The starting design was a 64-residue minibinder against a DUF5991 domain-containing protein from Methylobacterium. All the complexes here were modelled, so both the structures and the binding outcomes are predictions, with nothing measured.

Target: MRRSAKAVIGPALMLAAALRGAPAGAAPDGTGDWAGTYAYAADGGRTAGGSAVVVVHTLRLAPASGRPCQLTSSGFQTDTTILCEVTGSAREITVAFRSYGYGRPVNAYGVAVYRPGQPLFRLRRTGRRFETEMLGLGADGARSGALFAKTS

Starting binder: PRIYIDGMNPKDFLVSSDGEFKLDEEQKITLTNIATGETATVTAKAKQDGDTIILTLKPKTERQ

Here is the predicted structure of the unmutated complex.
């Protein structure tokens, strides 16, 4: 008894091929649609002595400029400027570390906190809101929510 | 939260020093990146805030 191969190009393959050929081709680079300024106030609670632990992250996206992506973090024990890279689409972008504001891979204290190319977070459009997926930025990773909001 | 480090998540680093740890004085400490094992020696001043230690680091771009 011979078992024949069942490699049949059926209706499901034709439907998938039609979807791939028409809508699923190479996506255009729509990352320019994200131009603007976004802010997120990270609330880390309080110290044991009662001081508020709040850091404001401000993301500036200017794709047609010499600094297409800049992340400033300011607040409790924090004052940094990060140059970043944006990849993705008009629906979703990944913001990744490139260097500090003076082009160095280490911060002002000489510490390599991030590696070049390390993903920091993703933003996804959801209606009129933005969902944030934390990656390398922030404490424990994997926190989702409407964190960043467009301010301009 | 027991320790805060300028511009850094304290969960990402091990803080160590040679000899006695001091308060209110500049001292050299070693920060070890837990994920990579990479180290950096920094100048820091430690202040106690209740049960919390706040490390304020000195930028290396300053001339001494």
């Amino acid at each position: 008894m011979r078992r024949s191969a069942k490699a049949v190009i059926g209706p499901a393959l034709m439907l998938a091929a039609a979807l791939r050929g028409a809508p699923a081709g190479a996506a255009p680079d729509g990352t320019g649609d994200w131009a603007g300024t976004y802010a997120y106030a990270a609330d880390g609670g309080r110290t044991a002595g009662g001081s508020a632990v709040v850091v404001v992250h401000t993301l500036r996206l200017a794709p047609a400029s010499g600094r297409p992506c800049q992340l400033t973090s300011s607040g409790f024990q924090t004052d940094t400027t990060i140059l970043c890279e944006v990849t993705g689409s008009a629906r979703e972008i990944t913001v990744a570390f490139r260097s500090y504001g003076y082009g160095r891979p280490v911060n002002a204290y000489g510490v390599a906190v991030y590696r070049p190319g390390q993903p920091l977070f993703r933003l996804r459009r959801t209606g009129r809101r933005f969902e944030t997926e934390m990656l390398g930025l922030g404490a424990d990773g994997a926190r989702s929510g409407a964190l960043f909001a467009k301010t301009s | 939260p027991r320790i805060y480090i300028d511009g850094m998540n304290p969960k990402d680093f091990l803080v160590s020093s040679d000899g006695e740890f001091k308060l209110d004085e500049e001292q050299k400490i070693t920060l070890t990146n837990i994920a990579t094992g990479e180290t950096a020696t920094v100048t820091a001043k430690a202040k106690q805030d209740g049960d919390t230690i706040i490390l304020t680091l000195k930028p290396k771009t300053e001339r001494q």

The binder's first and fifth strands lay against target Thr47, Phe76 and Gln77, while its loops gathered around target Tyr109. Binder Met8, Phe13 and Ala40 covered target Val111, and binder Gly7 and Lys60 made backbone hydrogen bonds to target Gln77 and Ala108, respectively. Each round applied swaps to the best design so far, and swapped positions always belong to the binder.

## Round 1: Y4Q+K11R+P59L

Tyr4, on the first strand, rested on target Thr47, Val53 and Phe76. In the loops, Pro59 touched target Tyr109 and Lys11 had no regular partner. Computed binding fell sharply, and the model could not place the variant reliably. Losing an aromatic ring from a hydrophobic patch could explain that, as could loosening a proline-braced loop.

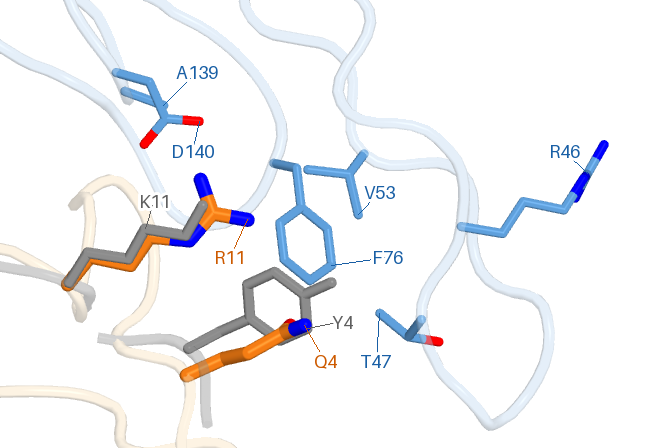
Y4Q and K11R, overlaid on the earlier pose near target Thr47, Val53, Phe76 and Asp140, with old side chains gray, new ones orange and target residues blue. Throughout, dashed lines are the polar contacts of just the one model drawn; some don't hold up in repeat predictions, and the text doesn't count them.

## Round 2: K11D+D49K

Asp49, on the fourth strand, hydrogen-bonded to target Thr47 and lay against target Gly49, while Lys11 was free. The pair came out behind in the prediction, with no trustworthy pose. Lysine cannot accept a hydrogen bond as aspartate does, though either charge reversal might have been responsible.

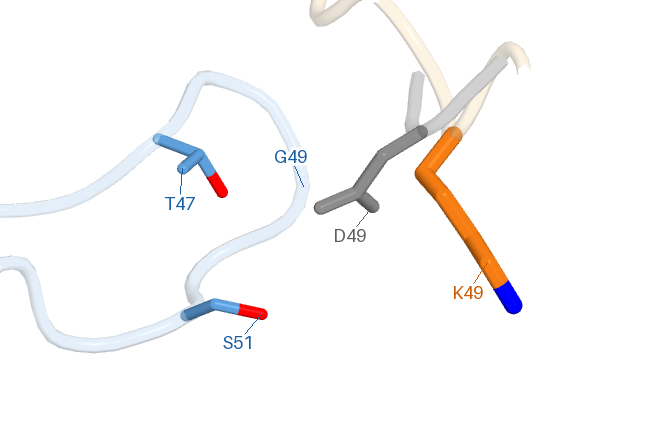
D49K, overlaid on the earlier pose beside target Thr47, Gly49 and Ser51.

## Round 3: D51R+L57Q

Loop residue Asp51 only grazed target Ala48, whereas Leu57, on the fifth strand, sat against target Tyr109. These swaps were predicted to be severely damaging, and the binder's placement became uncertain. I suspect glutamine was a poor substitute for a nonpolar side chain against that ring.

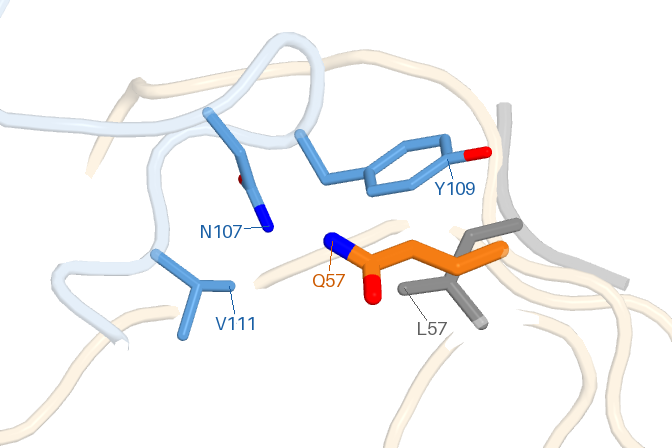
L57Q, superimposed on the earlier pose by target Asn107, Tyr109 and Val111.

## Round 4: D6T+F21L+A44V

Loop residue Asp6 hydrogen-bonded to target Gln77 and Tyr109, while Phe21 and Ala44 stood clear of the target. The modelled interaction got stronger, and all three swaps were carried forward.

Thr6 kept the Gln77 bond and still leaned on Tyr109, though without a hydrogen bond to it. Binder Lys11 reached target Asp140, binder Asn33 bonded to the backbone of target Ala112, and binder Met8 left Tyr109. A small neutral residue may suit position 6, but Leu21 and Val44, still outside the interface, could have helped through the fold.

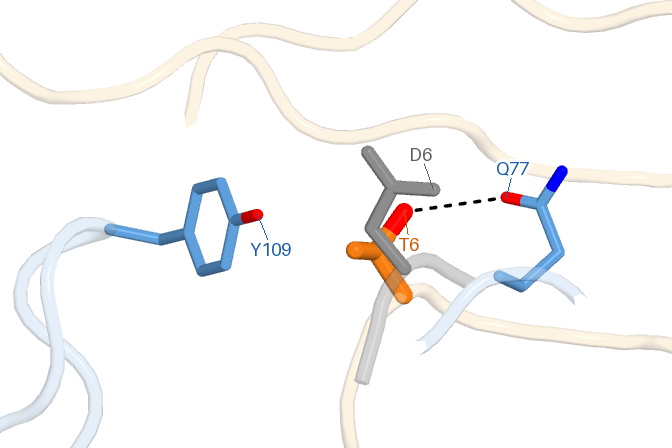
D6T next to target Gln77 and Tyr109.

## Round 5: Y4F+G7D

Tyr4 now covered target Val53 and Phe76, and loop residue Gly7 offered only its backbone bond to target Gln77. This combination was predicted to be advantageous and became the best design so far.

Phe4 held the same patch without a hydroxyl. Asp7 preserved the backbone pairing, added hydrogen bonds to target Thr80 and the backbone of target Asp79, and nestled against Tyr109. Binder Arg2 also found the backbone of target Gly44. Aspartate's short reach suits nearby hydrogen-bond donors and probably contributed, although the swaps were not separated.

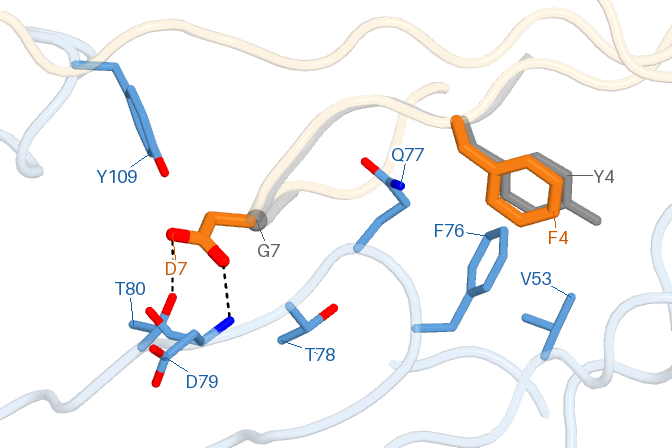
G7D and Y4F among target Val53, Phe76, Gln77, Asp79, Thr80 and Tyr109.

## Round 6: I54M+L57M

On the fifth strand, Ile54 contacted target Phe76 and Gln77, and Leu57 contacted target Tyr109. Computed binding went down a long way. Met54 kept only Phe76, Met57 stayed on Tyr109, and binder Asn33 lost its bond to target Ala112. Hydrophobicity alone was apparently insufficient, perhaps because flexible methionine fits these spots less snugly.

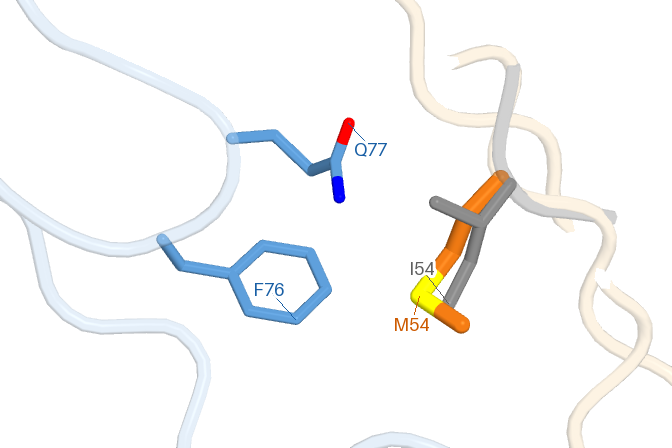
I54M beside target Phe76 and Gln77.

## Round 7: D49S+D51F

Asp49 hydrogen-bonded to target Thr47 and the backbone of target Gly49, while Asp51 skimmed target Ala48. The swaps were predicted to be tolerated, with no clear gain, and were not kept. Ser49 gave up those bonds, and both new residues merely brushed the target. The Asp49 bonds therefore looked dispensable, unless Phe51 somehow compensated.

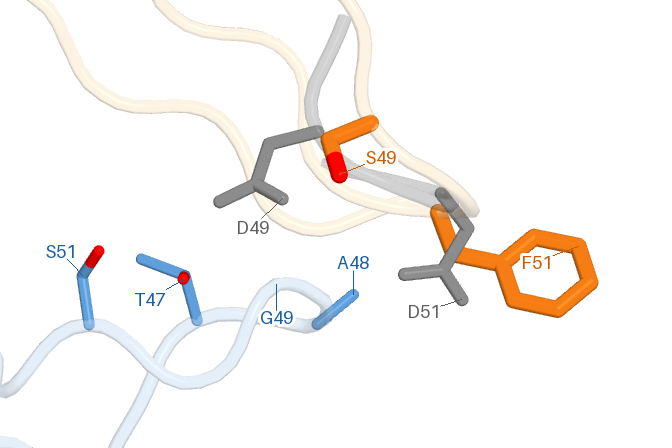
D49S and D51F near target Thr47, Ala48, Gly49 and Ser51.

## Round 8: T6I+K58Y

Thr6 by now simply rested on target Tyr109, which loop residue Lys58 hardly reached. The modelled interaction got weaker. Ile6 touched target Gln77 as well as Tyr109, Tyr58 stayed marginal, and binder Thr56 lost a hydrogen bond to Gln77. Extra nonpolar bulk may have disturbed the polar contacts around that glutamine.

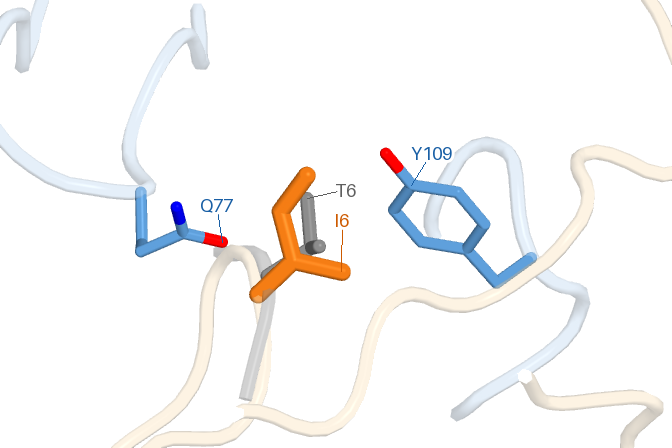
T6I with target Gln77 and Tyr109.

## Round 9: D7G+K45Y

Asp7 engaged target Gln77, Asp79, Thr80 and Tyr109, whereas Lys45, on the fourth strand, had no lasting contact. The variant finished behind in the prediction. Gly7 retained only the backbone bond to Gln77 and Tyr45 found no partner, so the missing aspartate side chain was the likelier cause.

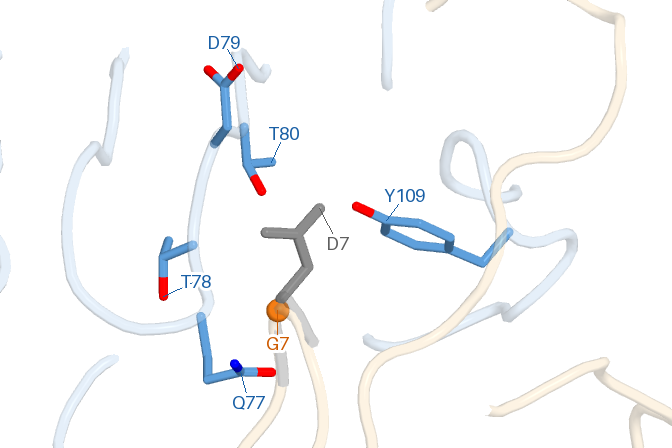
D7G by target Gln77, Thr78, Asp79, Thr80 and Tyr109.

## Round 10: E38K+I54F+Q64Y

Ile54 lay on target Phe76 and Gln77, Glu38 on the fourth strand grazed target Ala112, and terminal Gln64 was unengaged. The predicted damage was large. Phe54 kept Phe76 but traded Gln77 for target Thr47, while Lys38 and Tyr64 made no stable contact. As with methionine, a replacement at 54 had left Gln77, suggesting that isoleucine's shape mattered.

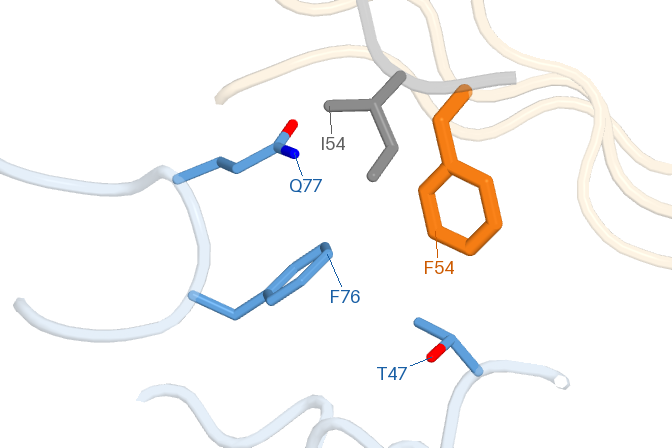
I54F among target Thr47, Phe76 and Gln77.

## Round 11: P1M+D7G

Pro1 sat away from the interface, and Asp7 held its network with target Gln77, Asp79, Thr80 and Tyr109. Computed binding went down. Met1 touched nothing consistently, and Gly7 again kept just the backbone pairing. Seeing this with a different companion swap strengthened the case for aspartate.

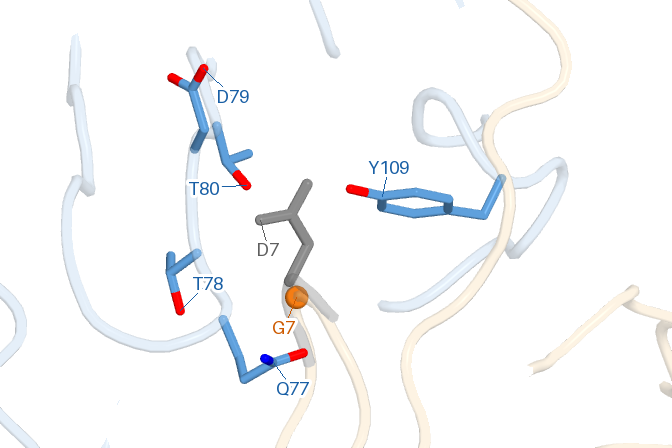
D7G alongside target Gln77, Asp79, Thr80 and Tyr109.

## Round 12: N33D+I54A+L57K

Asn33, on the third strand, bonded to the backbone of target Ala112. Ile54 covered target Phe76 and Gln77, and Leu57 met target Tyr109. The design came out far behind in the prediction and had no dependable pose. Shrinking one hydrophobic anchor while charging another probably undermined the fifth strand, and Asp33 may have added to the cost.

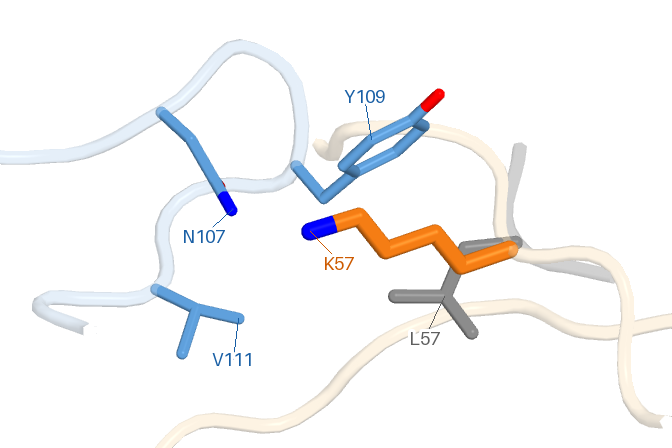
L57K, laid over the earlier pose near target Asn107, Tyr109 and Val111.

## Round 13: T6V+D7Y+Q64D

Thr6 and Asp7 both touched target Tyr109, with Asp7 also bonding to target Gln77, Asp79 and Thr80. Gln64 was free. The modelled interaction became much weaker, leaving the binder's position unresolved. Removing both small polar side chains plausibly dismantled the loop's hydrogen bonding.

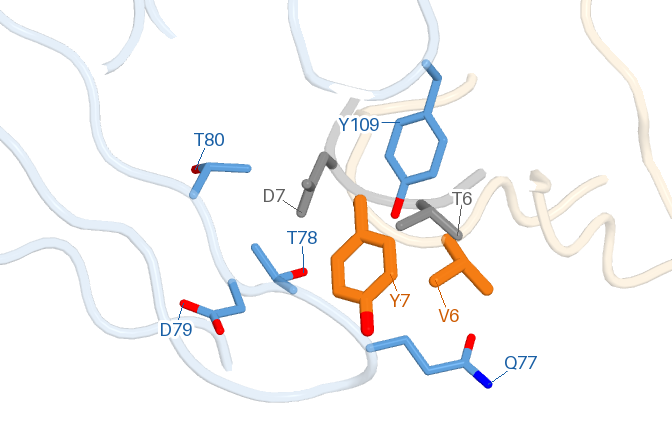
D7Y and T6V near target Gln77, Asp79, Thr80 and Tyr109.

## Round 14: T6E+D7G+M8F

In the same loop, Thr6 leaned on target Tyr109, Asp7 made its polar network, and Met8 covered target Val111 and Val113. Together the swaps were predicted to be very damaging, and no convincing pose emerged. The drop exceeded those of the earlier D7G variants, hinting that the larger Glu6 or the rigid Phe8 also fitted poorly.

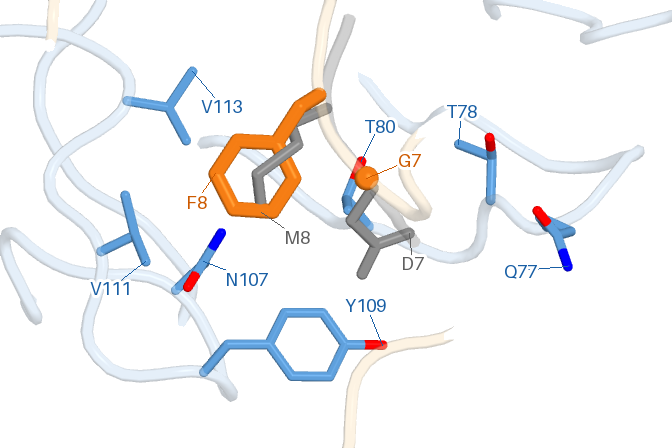
D7G and M8F with target Gln77, Thr80, Tyr109, Val111 and Val113.

## Round 15: T6S+T52D

Thr6 rested on target Tyr109. Thr52, on the fifth strand, touched target Thr47 and bonded to the backbone of target Ala48. This pair came out ahead in the prediction, and both swaps were kept.

Ser6 hydrogen-bonded to target Gln77 while staying against Tyr109. Asp52 retained the Ala48 bond and lay against that residue instead of Thr47. Binder Asp7 gained a bond to Tyr109, and binder Asp49 added bonds to target Ser51 and the Gly49 backbone, though binder Arg2 let go of target Gly44. Dropping a methyl group may have let the loop settle, but Asp52 could equally deserve the credit.

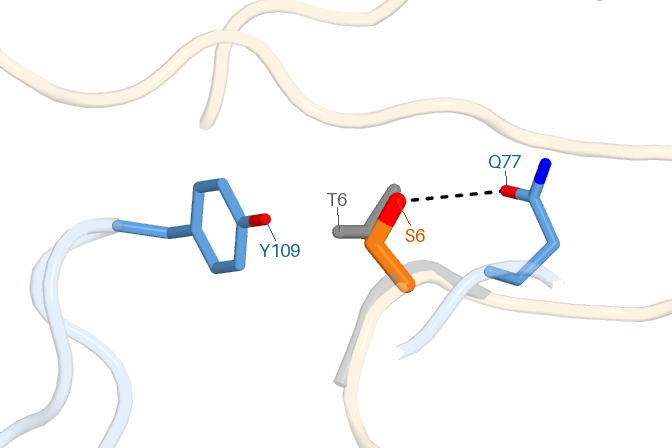
T6S beside target Gln77 and Tyr109.

## Round 16: D7Q+L57I+K58M

Asp7 now bonded to target Gln77, Asp79 and Tyr109. Leu57 lay on Tyr109, and Lys58 scarcely met it. Computed binding dropped steeply.

Gln7 kept the Gln77 and Asp79 bonds but lost the one to Tyr109, and binder Ser6 slipped off that ring. Ile57 still touched it and Met58 remained peripheral. Binder Phe13 and Asn33 lost target Val113 and Ala112, respectively, while binder Lys11 gained a salt bridge to target Asp140. The longer glutamine or the differently branched isoleucine may have shifted the fit.

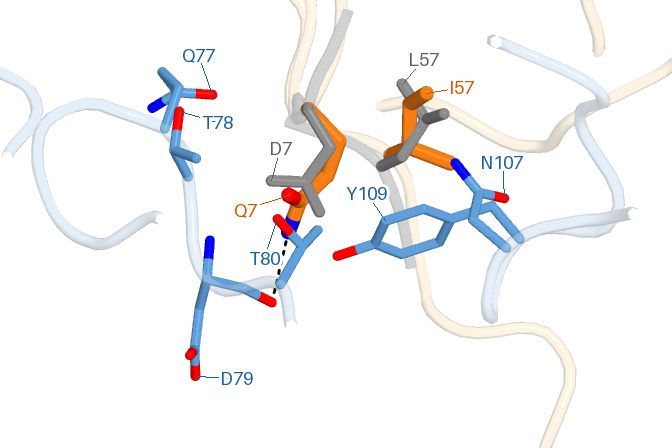
D7Q and L57I around target Gln77, Thr78, Asp79 and Tyr109.

## Round 17: D7F+P59R

Asp7 bonded to target Gln77, Asp79 and Tyr109, and Pro59 sat against that tyrosine. The modelled interaction weakened greatly. Phe7 kept the backbone pairing but turned toward target Asn107, Tyr109, Val111 and Val113, while Arg59 took over bonding to Asp79. Binder Ser6, Asn33 and Asp49 each lost a contact. The added nonpolar surface apparently could not make up for losing the aspartate, the proline or both.

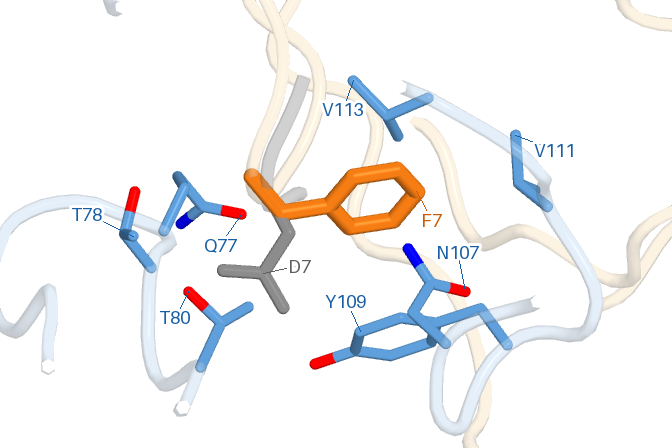
D7F among target Gln77, Asn107, Tyr109, Val111 and Val113.

## Round 18: F13W+E62T

Phe13, on the second strand, covered target Val111 and Val113, and Glu62 had no regular partner. Computed binding was essentially unchanged, and neither swap was adopted. Trp13 held only Val111, and Thr62 stayed free. Binder Asp7, Asn33 and Thr36 lost their respective hydrogen bond to target Tyr109, bond to Ala112 and contact with Arg115, so those interactions seemed individually inessential.

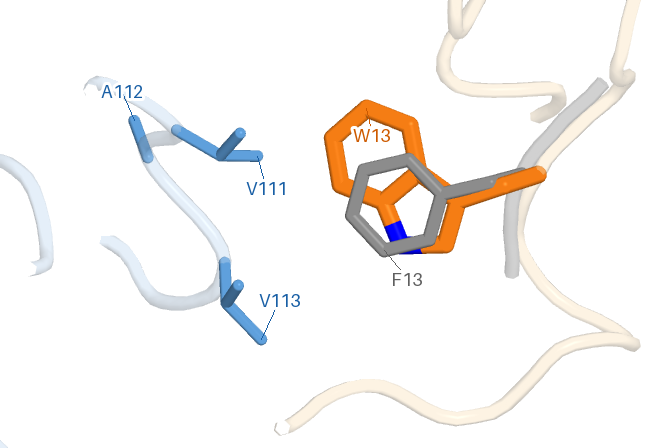
F13W next to target Val111, Ala112 and Val113.

## Round 19: L57R+K58N

Leu57 pressed against target Tyr109, with Lys58 at its fringe. The variant fell far behind in the prediction. Arg57 still reached the ring, but Asn58 disengaged, and binder Pro59 lost Tyr109 too. Binder Asn33 and Thr36 also lost contacts, despite gains elsewhere. A long charged side chain probably could not reproduce leucine's compact packing.

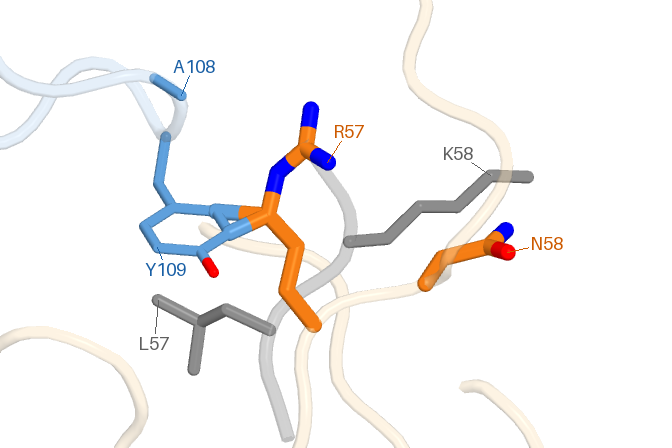
L57R and K58N by target Ala108 and Tyr109.

## What this target wants

The best design overall came from round 15, carrying Y4F+D6S+G7D+F21L+A44V+T52D relative to the start. Its predicted binding was far stronger than the starting design's, and its interface was modelled with confidence.

Final binder: PRIFISDMNPKDFLVSSDGELKLDEEQKITLTNIATGETATVTVKAKQDGDDIILTLKPKTERQ

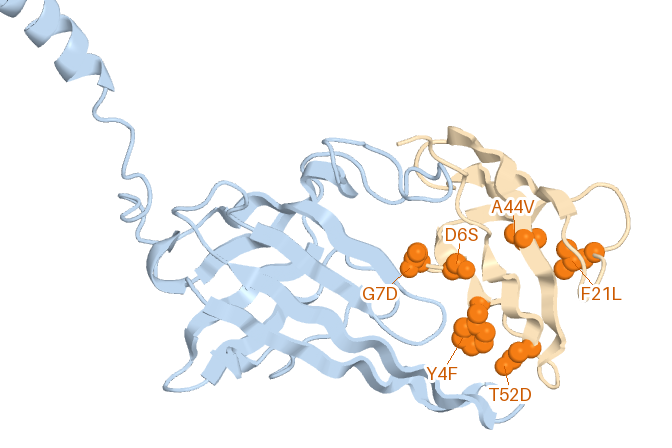
The whole final complex, with the target pale blue, the binder pale orange and side chains that differ from the start as orange spheres.

The predictions favor a binder that surrounds target Tyr109 and hydrogen-bonds to the stretch around target Gln77. That meant a small polar residue at binder position 6, with serine in the best design, and aspartate at 7. Binder Leu57 and Pro59 supplied nonpolar packing on the tyrosine, and binder Lys60 paired with the backbone of target Ala108.

On either side, the models favor an aromatic at binder position 4 over target Val53 and Phe76, isoleucine at 54 against target Phe76 and Gln77, and hydrophobic residues at 8 and 13 over target Val111 and Val113. Binder Asp49 and Asp52 bonded to the turn around target Ala48, although position 49 also accepted serine, as 13 did tryptophan.

The predictions argue against larger or nonpolar residues at 6 and against replacing Asp7, Ile54, Leu57 or Pro59. Every variant that altered Ile54 or Leu57 suffered a large computed loss, even with conservative substitutes. Since swaps always came in groups, those repeated patterns are firmer evidence than any single round.